A tryptophan on a loop was the most distinctive residue of this site, its broad ring lying near a proline-containing loop and a largely nonpolar helical patch. The target was a response regulatory domain-containing protein from Tessaracoccus, possibly a single domain of it, and the binder was an 85-residue minibinder.

Target sequence: MSPTVLVVEDDADVRSLIAFALGLDESWRVLTADSVAAALTVLESDGDVDIVLTDGQLGDGTSETVRAAAAPRPVVLLSAWADGPSANRVPETGYAVRIAKPFDPMTLSAALSSALAARSQHPDGE

Starting binder sequence: EEEEKKSSKRRREYIEILNHMYDLFVRVFIKEIGEDLEELEEIIESGEDNDDKAKKLVEKIKKDYDRFEKIMEKLKERIEEIMKQ

Modelled complex:
């Protein structure tokens, strides 16, 4: 059974890029959300979400709210590089992996798999 | 013959997906650069002493461009690999 990733991204092009990249080899069941509110609804209604990939800044909030709702599931952060404007940065604490933008779409599946493998070895839900 | 057709069809689908991803990636990059250029224009037009902010933004744009080029080269290499087989 393929693991389920929830992709949270308000930009339709970035969201489509991620969904296409993750759908290439059928390794993932991909769910998408275009906002914090939509992400929370999915997390409340779908007990099968295994991992979340979220942009740091969303139209109705930040990844911090998504991360809190997703716990103890691993959350992977899409973020600008650390040396960009500081007002746009989200703290890195509590994220399994941070992927800098612009990102290589061909590397997303491996990053998600690694984050899942680390969760299985060190479960935080206790 | 049917196995060759199936393999050829799967290869064409993969190339189409990679081209679509290329187009999306280019659109994302152009949008990001456009936003940064608008921000830089606002800093310049404000007339305030924001030289450090403008410098940081130029450095961000240069770094993003360099990363974009590296990612495009990797995508190009992937397409070339697929076109070989």
């Amino acid at each position: 059974m393929s693991p389920t990733v929830l992709v949270v991204e308000d930009d339709a092009d970035v969201r489509s890029l991620i969904a296409f990249a993750l759908g290439l080899d059928e390794s993932w069941r991909v769910l998408t959300a275009d906002s914090v509110a939509a992400a929370l609804t999915v997390l409340e209604s779908d007990g099968d979400v295994d991992i979340v990939l979220t942009d740091g800044q969303l139209g109705d909030g930040t990844s911090e709210t998504v991360r809190a709702a997703a716990a103890p599931r691993p959350v992977v952060l899409l973020s600008a590089w650390a040396d960009g404007p500081s007002a746009n940065r989200v703290p890195e604490t509590g994220y399994a992996v941070r992927i800098a933008k612009p990102f290589d779409p061909m590397t997303l599946s491996a990053a998600l798999s690694s984050a899942l493998a680390a969760r299985s070895q060190h479960p935080d839900g206790e | 013959e049917e196995e060759e057709k199936k393999s050829s069809k799967r290869r064409r689908e993969y190339i189409e997906i990679l081209n679509h991803m290329y187009d999306l990636f280019v659109r994302v990059f152009i949008k990001e650069i456009g936003e940064d250029l608008e921000e830089l224009e606002e800093i310049i037009e404000s007339g305030e002493d924001n030289d450090d902010k403008a410098k940081k933004l130029v450095e961000k744009i240069k770094k993003d461009y360099d990363r974009f080029e590296k990612i495009m080269e990797k995508l190009k290499e992937r397409i070339e690999e697929i076109m070989k087989q």

All structures and binding effects here were predicted by computation, and none was measured in an experiment.

The binder's helix 1 lay along the target's helical patch, from Asp13 to Leu24. Its helix 2 faced the target's Trp81 and the stretch from Pro102 to Met106. Each variant carried one or more swaps in the binder and was compared with the template, meaning the best design up to that point.

## Variant 1: Val28Ile

Val28, on binder helix 1, rested against the target's Asp13 and Val14. Swapping it for isoleucine was predicted to be strongly beneficial, and this variant became the template.

Ile28 kept both neighbors and also reached the target's Leu17. Elsewhere, the binder's Phe68 met the target's Pro102, while its Asp64 drew away from that proline. Isoleucine is branched like valine but one carbon larger, so it probably filled spare nonpolar space without disturbing the helix.

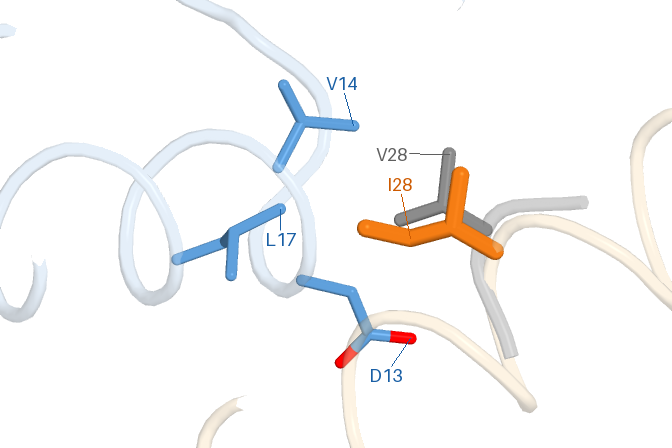
Val28Ile is shown with the target's Asp13, Val14 and Leu17, with the old side chain in gray, the new one in orange and target residues in blue. Each close-up shows one of several predicted models, with close polar atoms joined by dashes; the discussion ignores those that don't recur across predictions.

## Variant 2: Met21Leu

Met21 sat in the middle of helix 1, among the target's Leu17, Phe20, Ala21, Leu24 and Pro105. With leucine there, the design was expected to be a much weaker binder, and the swap was dropped.

Leu21 still touched Leu17, Phe20 and Ala21 on the target but missed Leu24 and Pro105. Both side chains are hydrophobic, so shape was the likely difference: methionine is long and flexible, whereas leucine forks early and reaches less far.

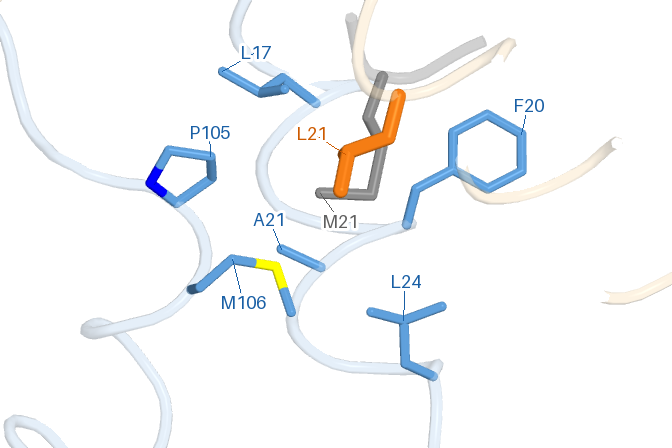
Met21Leu is shown with the target's Leu17, Phe20, Ala21, Leu24, Pro105 and Met106.

## Variant 3: Lys56Met

Lys56, on helix 2, had no lasting contact with the target. The swap to methionine was predicted to be neutral, so the template stayed.

Met56 leaned on the target's Pro85. This loop lay at the rim of the site, where a nonpolar contact may have buried too little surface to matter.

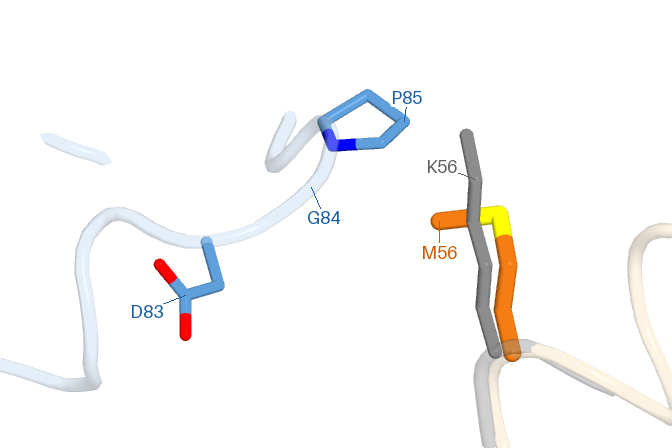
Lys56Met is shown with the target's Asp83, Gly84 and Pro85.

## Variant 4: Leu18Thr + Asp64Pro

Leu18 on helix 1 lay against the target's Met106, while Asp64 on helix 2 only grazed its Trp81, Lys101 and Pro102. The pair underperformed badly in silico and was discarded.

The binder could no longer be placed reliably, so no new contacts could be read. Proline lacks the backbone NH needed for helical hydrogen bonding, and threonine is smaller and more polar than leucine. Either could have done the damage.

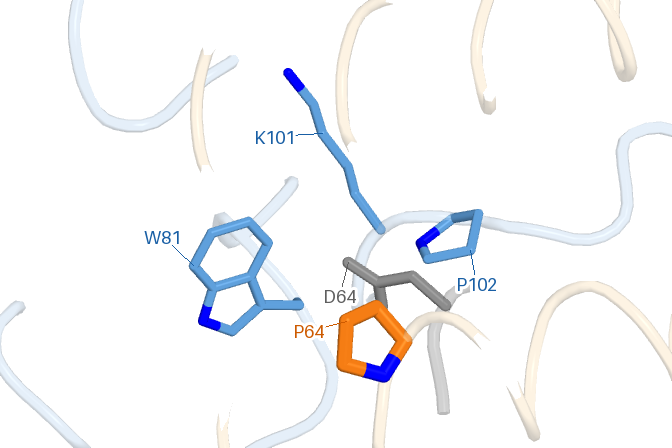
Asp64Pro is shown with the target's Trp81, Lys101 and Pro102.

## Variant 5: Asp64Leu + Arg67Gln

These swaps sat one turn apart on helix 2. Asp64 brushed the target's Trp81, Lys101 and Pro102, and Arg67 lay against Trp81 and Pro102. The predicted effect was strongly negative, and neither swap was kept.

Again the binder's position was too uncertain to interpret. Both swaps removed a charge, and glutamine also shortened the side chain facing the target's tryptophan, but their contributions could not be separated.

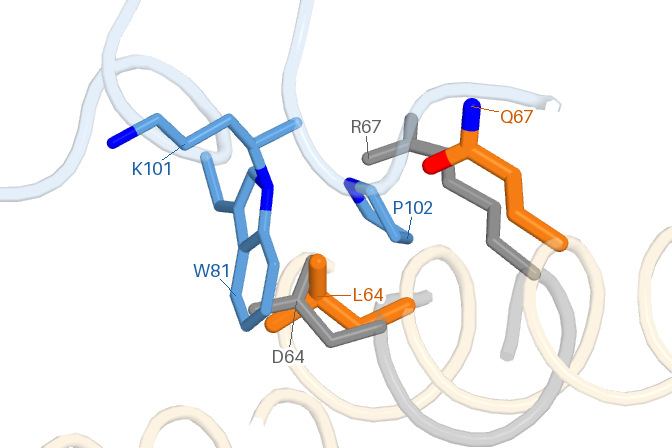
Asp64Leu + Arg67Gln is shown with the target's Trp81, Lys101 and Pro102.

## Variant 6: Arg67Met

Here Arg67, which spanned the target's Trp81 and Pro102, was changed alone. Methionine was computed to be highly unfavorable, and arginine stayed.

Met67 held on to Pro102 but lost Trp81, which the binder's Lys63 touched instead. Methionine mimics the nonpolar stem of arginine but lacks its flat, charged tip, which can stack on aromatic rings and donate hydrogen bonds. That tip probably mattered here.

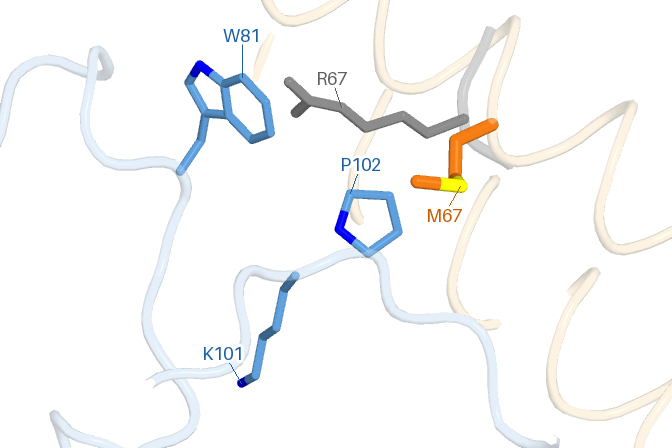
Arg67Met is shown with the target's Trp81, Lys101 and Pro102.

## Variant 7: Glu59Tyr + Lys63Arg

On helix 2, Glu59 made no consistent target contact, and Lys63 had formed a salt bridge with the target's Asp83 in the starting design. The double variant outperformed the template in silico and replaced it.

Tyr59 also stayed clear of the target. Arg63 lay against the target's Trp81 in place of the salt bridge, and the binder's Asp64 returned to Pro102. Arginine on tryptophan is a plausible pairing, but neither swap could be credited on its own.

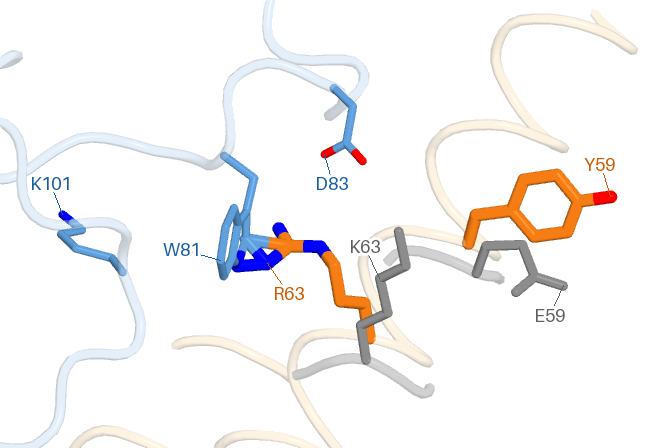
Glu59Tyr + Lys63Arg is shown with the target's Trp81, Asp83 and Lys101.

## Variant 8: Met21Leu

This swap was repeated on the new template, where Met21 still touched the target's Leu17, Phe20, Ala21, Leu24 and Pro105. It was predicted to be strongly deleterious and was again set aside.

Leucine once more fell short of the target's Leu24 and Pro105. A salt bridge gained between the binder's Lys31 and the target's Asp13 did not compensate. The same loss in two backgrounds supported the idea that this position needed methionine's reach.

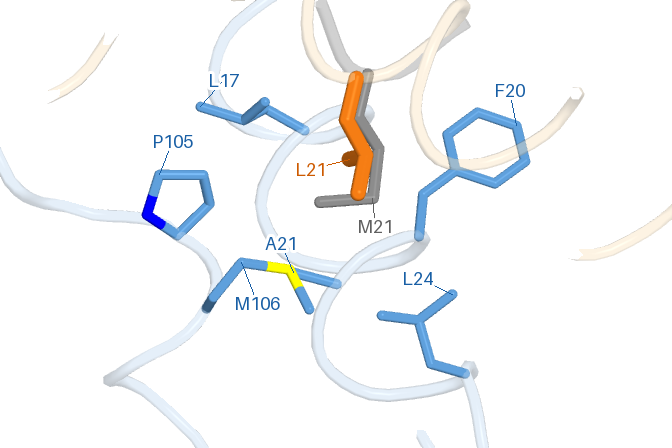
Met21Leu is shown on this template with the target's Leu17, Phe20, Ala21, Leu24, Pro105 and Met106.

## Variant 9: Phe68Leu

Phe68 on helix 2 pressed against the target's Pro102. The leucine variant was expected to be a far weaker binder and was not carried forward.

Leu68 hardly reached the proline, and other contacts shifted. The binder's Phe29 met the target's Pro102 and Phe103, its Lys60 met Trp81, and its Lys74 lost a salt bridge to Asp104. Aromatic faces pair well with proline rings, and the smaller leucine may have left a gap that made the helices resettle.

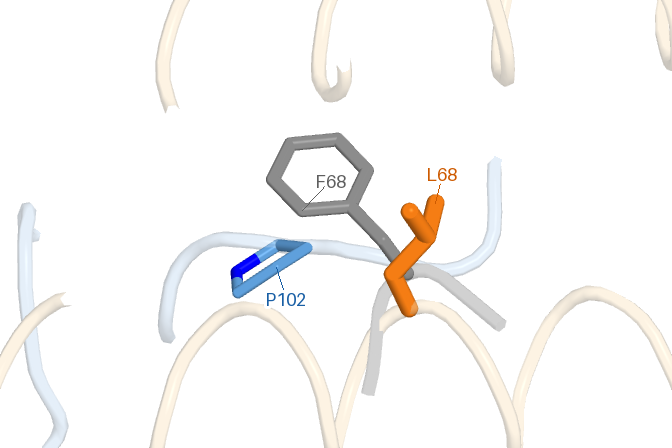
Phe68Leu is shown with the target's Pro102.

## Variant 10: Tyr14Phe + Arg63Met

Tyr14 on helix 1 touched the target's Leu24, and Arg63 on helix 2 touched its Trp81. Together the swaps were computed to be unfavorable, so the template was unchanged.

Phe14 kept the contact with the target's Leu24, Met63 had no stable partner, and the binder's Lys31 gained a salt bridge to Asp13. The loss of the tyrosine hydroxyl, of the arginine, or of both could have been responsible.

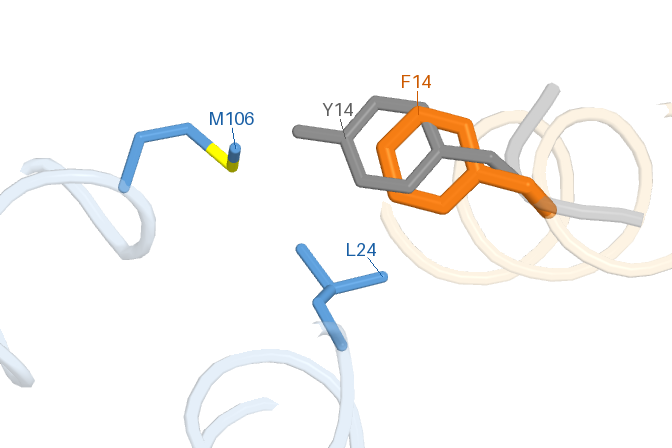
Tyr14Phe is shown with the target's Leu24 and Met106.

## Variant 11: Arg67Trp

In this template, Arg67 lay against the target's Trp81 and Pro102 and donated a hydrogen bond to the Pro102 backbone. Tryptophan had a strongly negative predicted effect and was not retained.

Trp67 preserved both interactions with the proline but lost the target's Trp81. The binder's Arg63 also left Trp81, and its Phe68 left Pro102. A hydrogen bond alone was evidently not enough, and the rigid ring may have crowded its neighbors. Taken with the methionine result, this suggested a need for arginine's combination of length, flexibility and charge.

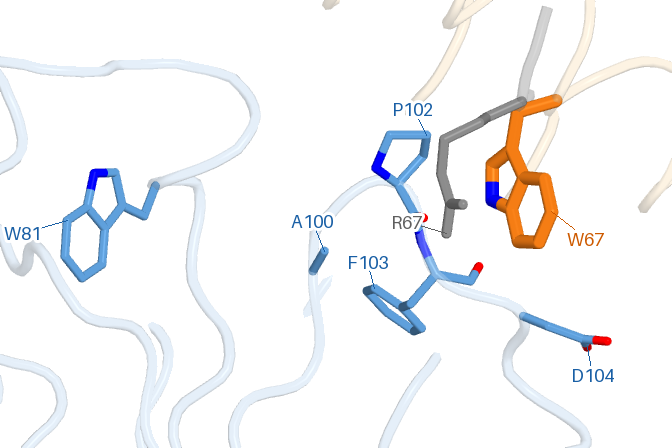
Arg67Trp is shown with the target's Trp81, Ala100, Pro102, Phe103 and Asp104.

## Variant 12: Phe25Leu

Phe25 on helix 1 sat against the target's Leu17 and Pro105. Leucine was predicted to be beneficial, and the variant became the template.

Leu25 kept the same partners. The binder's Ile71 gained contact with the target's Pro102, while its Leu75 lost Pro105. These contacts did not clearly explain the gain, though a smaller side chain may have let the helices seat more comfortably.

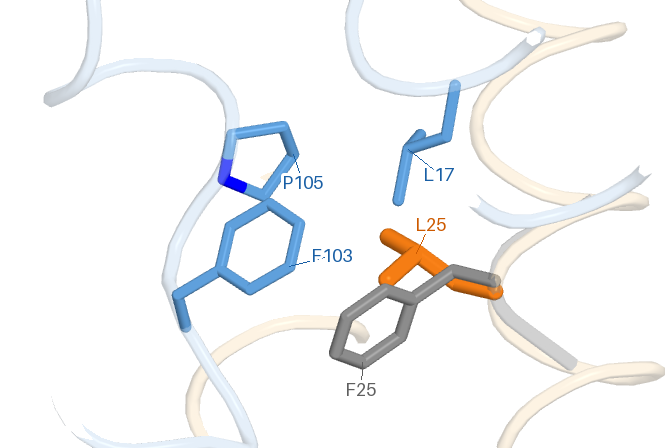
Phe25Leu is shown with the target's Leu17, Phe103 and Pro105.

## Variant 13: Lys70Glu

Lys70 on helix 2 had no persistent partner on the target. Reversing its charge made no appreciable difference in silico, and lysine was kept.

Glu70 made no lasting contact either. The position was probably exposed to solvent, where either charge could be accommodated.

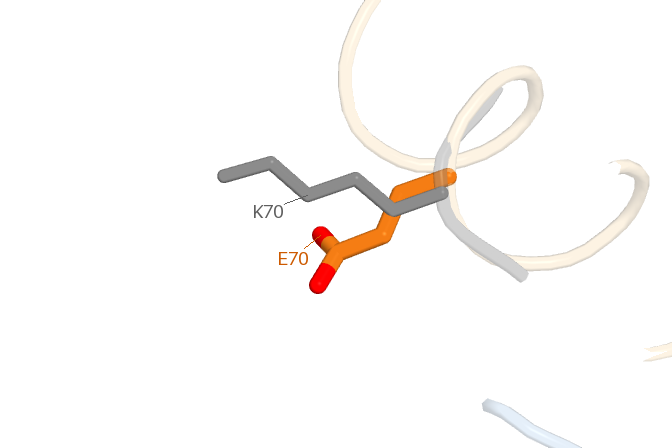
Lys70Glu is shown with no target residue close enough to be drawn.

## Variant 14: Arg27Ile

Arg27 on helix 1 formed a salt bridge with the target's Asp13. The predicted effect of isoleucine was negligible, leaving the template as it was.

Ile27 only skimmed the aspartate. Exposed salt bridges often contribute little because water competes for both charges, which may explain why this one was dispensable.

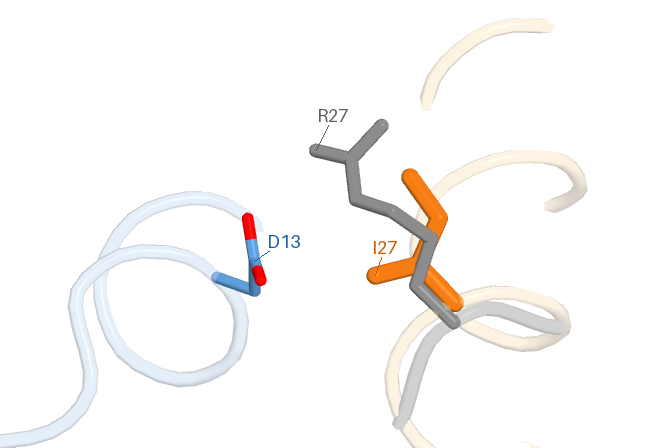
Arg27Ile is shown with the target's Asp13.

## Variant 15: Lys74Asn

Lys74 on helix 2 paired its charge with the target's Asp104. Asparagine was computed to be neutral and was not adopted.

The shorter, uncharged Asn74 barely reached Asp104. As with the binder's Arg27, a salt bridge at the edge of the interface seemed to add little.

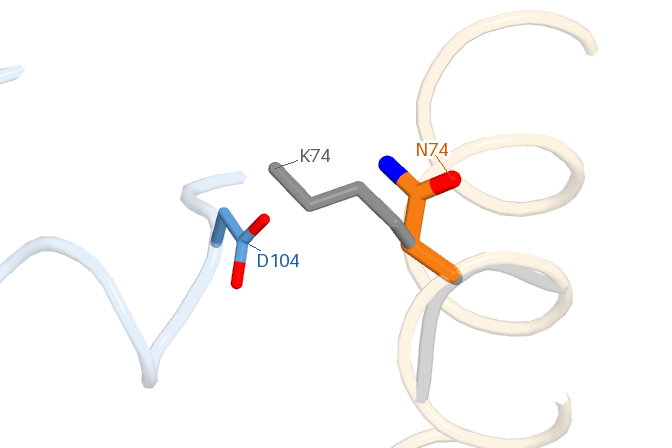
Lys74Asn is shown with the target's Asp104.

## Variant 16: Arg63Leu

Arg63 rested on the target's Trp81. With leucine in its place, the design was expected to bind about as well as the template, which was retained.

Leu63 made no regular target contact, and the binder's Asp64 slipped off Pro102. Neither contact appeared essential, which cast doubt on the arginine as the source of the gain in variant 7.

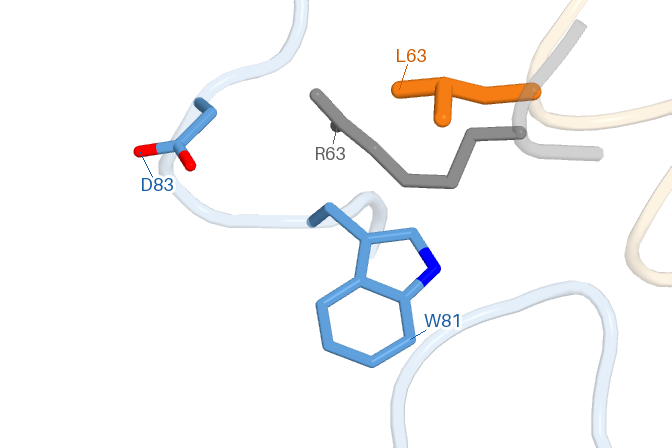
Arg63Leu is shown with the target's Trp81 and Asp83.

## Variant 17: Arg63Met

The same arginine, lying on the target's Trp81, was next swapped for methionine alone. This was predicted to be neutral, so Arg63 remained.

Met63 touched Trp81 only faintly, and the binder's Asp64 again lost Pro102. The tolerance here pointed to Tyr14Phe as the likelier cause of the decline in variant 10, although the template had changed in between and that swap was never tested alone.

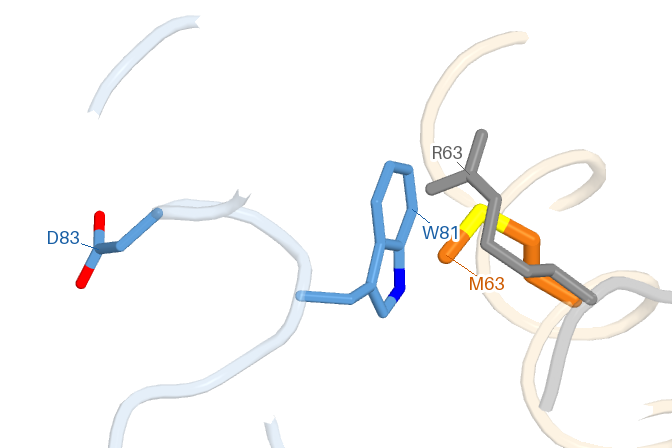
Arg63Met is shown with the target's Trp81 and Asp83.

## Variant 18: Ile71Thr

Ile71 on helix 2 covered the target's Pro102, Phe103 and Asp104. The threonine variant underperformed in silico and was dropped.

Thr71 kept Asp104 and picked up Pro105, but lost Pro102 and Phe103. Threonine is branched like isoleucine but smaller and polar, so it probably covered this nonpolar stretch less well.

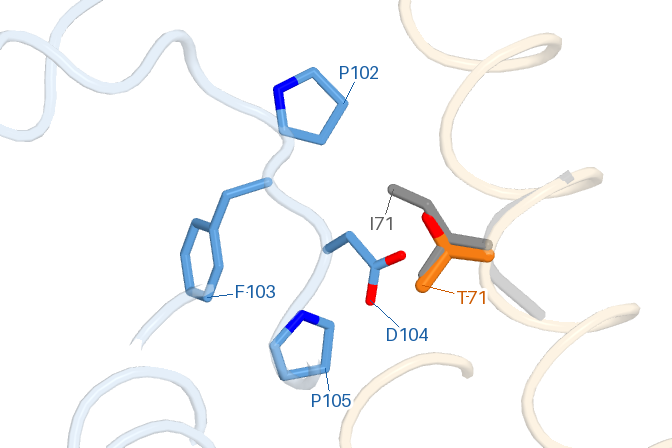
Ile71Thr is shown with the target's Pro102, Phe103, Asp104 and Pro105.

## The resulting design and what the site favored

The best design was variant 12, carrying Phe25Leu + Val28Ile + Glu59Tyr + Lys63Arg. It was expected to be a much stronger binder than the starting design, and its interface was modelled with confidence.

Final binder sequence: EEEEKKSSKRRREYIEILNHMYDLLVRIFIKEIGEDLEELEEIIESGEDNDDKAKKLVYKIKRDYDRFEKIMEKLKERIEEIMKQ

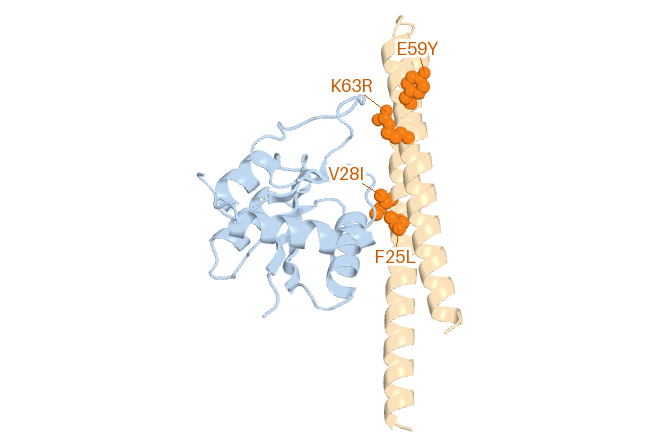
The whole final complex is shown with the target in pale blue, the binder in pale orange and the side chains that differ from the start as orange spheres.

On binder helix 1, the predictions favored nonpolar side chains closely fitted to the patch around the target's Leu17. That meant isoleucine over valine at 28, leucine over phenylalanine at 25, and a long, flexible methionine at 21 to reach the target's Leu24 and Pro105. The binder's Leu24 also covered this patch but was never varied, and tyrosine remained the safer choice at 14.

On helix 2, the predictions favored a cluster around the target's Pro102: arginine at 67, an aromatic ring at 68 and a hydrophobic isoleucine at 71. Binder positions 27, 56, 63, 70 and 74 tolerated the single swaps tried, even where a salt bridge was lost.

The predictions argued against leucine at 21 or 68, a small polar residue at 71, and replacing Arg67. They also advised caution at 18 and 64, which were changed only in pairs that left the binding mode uncertain, one of them with a proline inside the helix.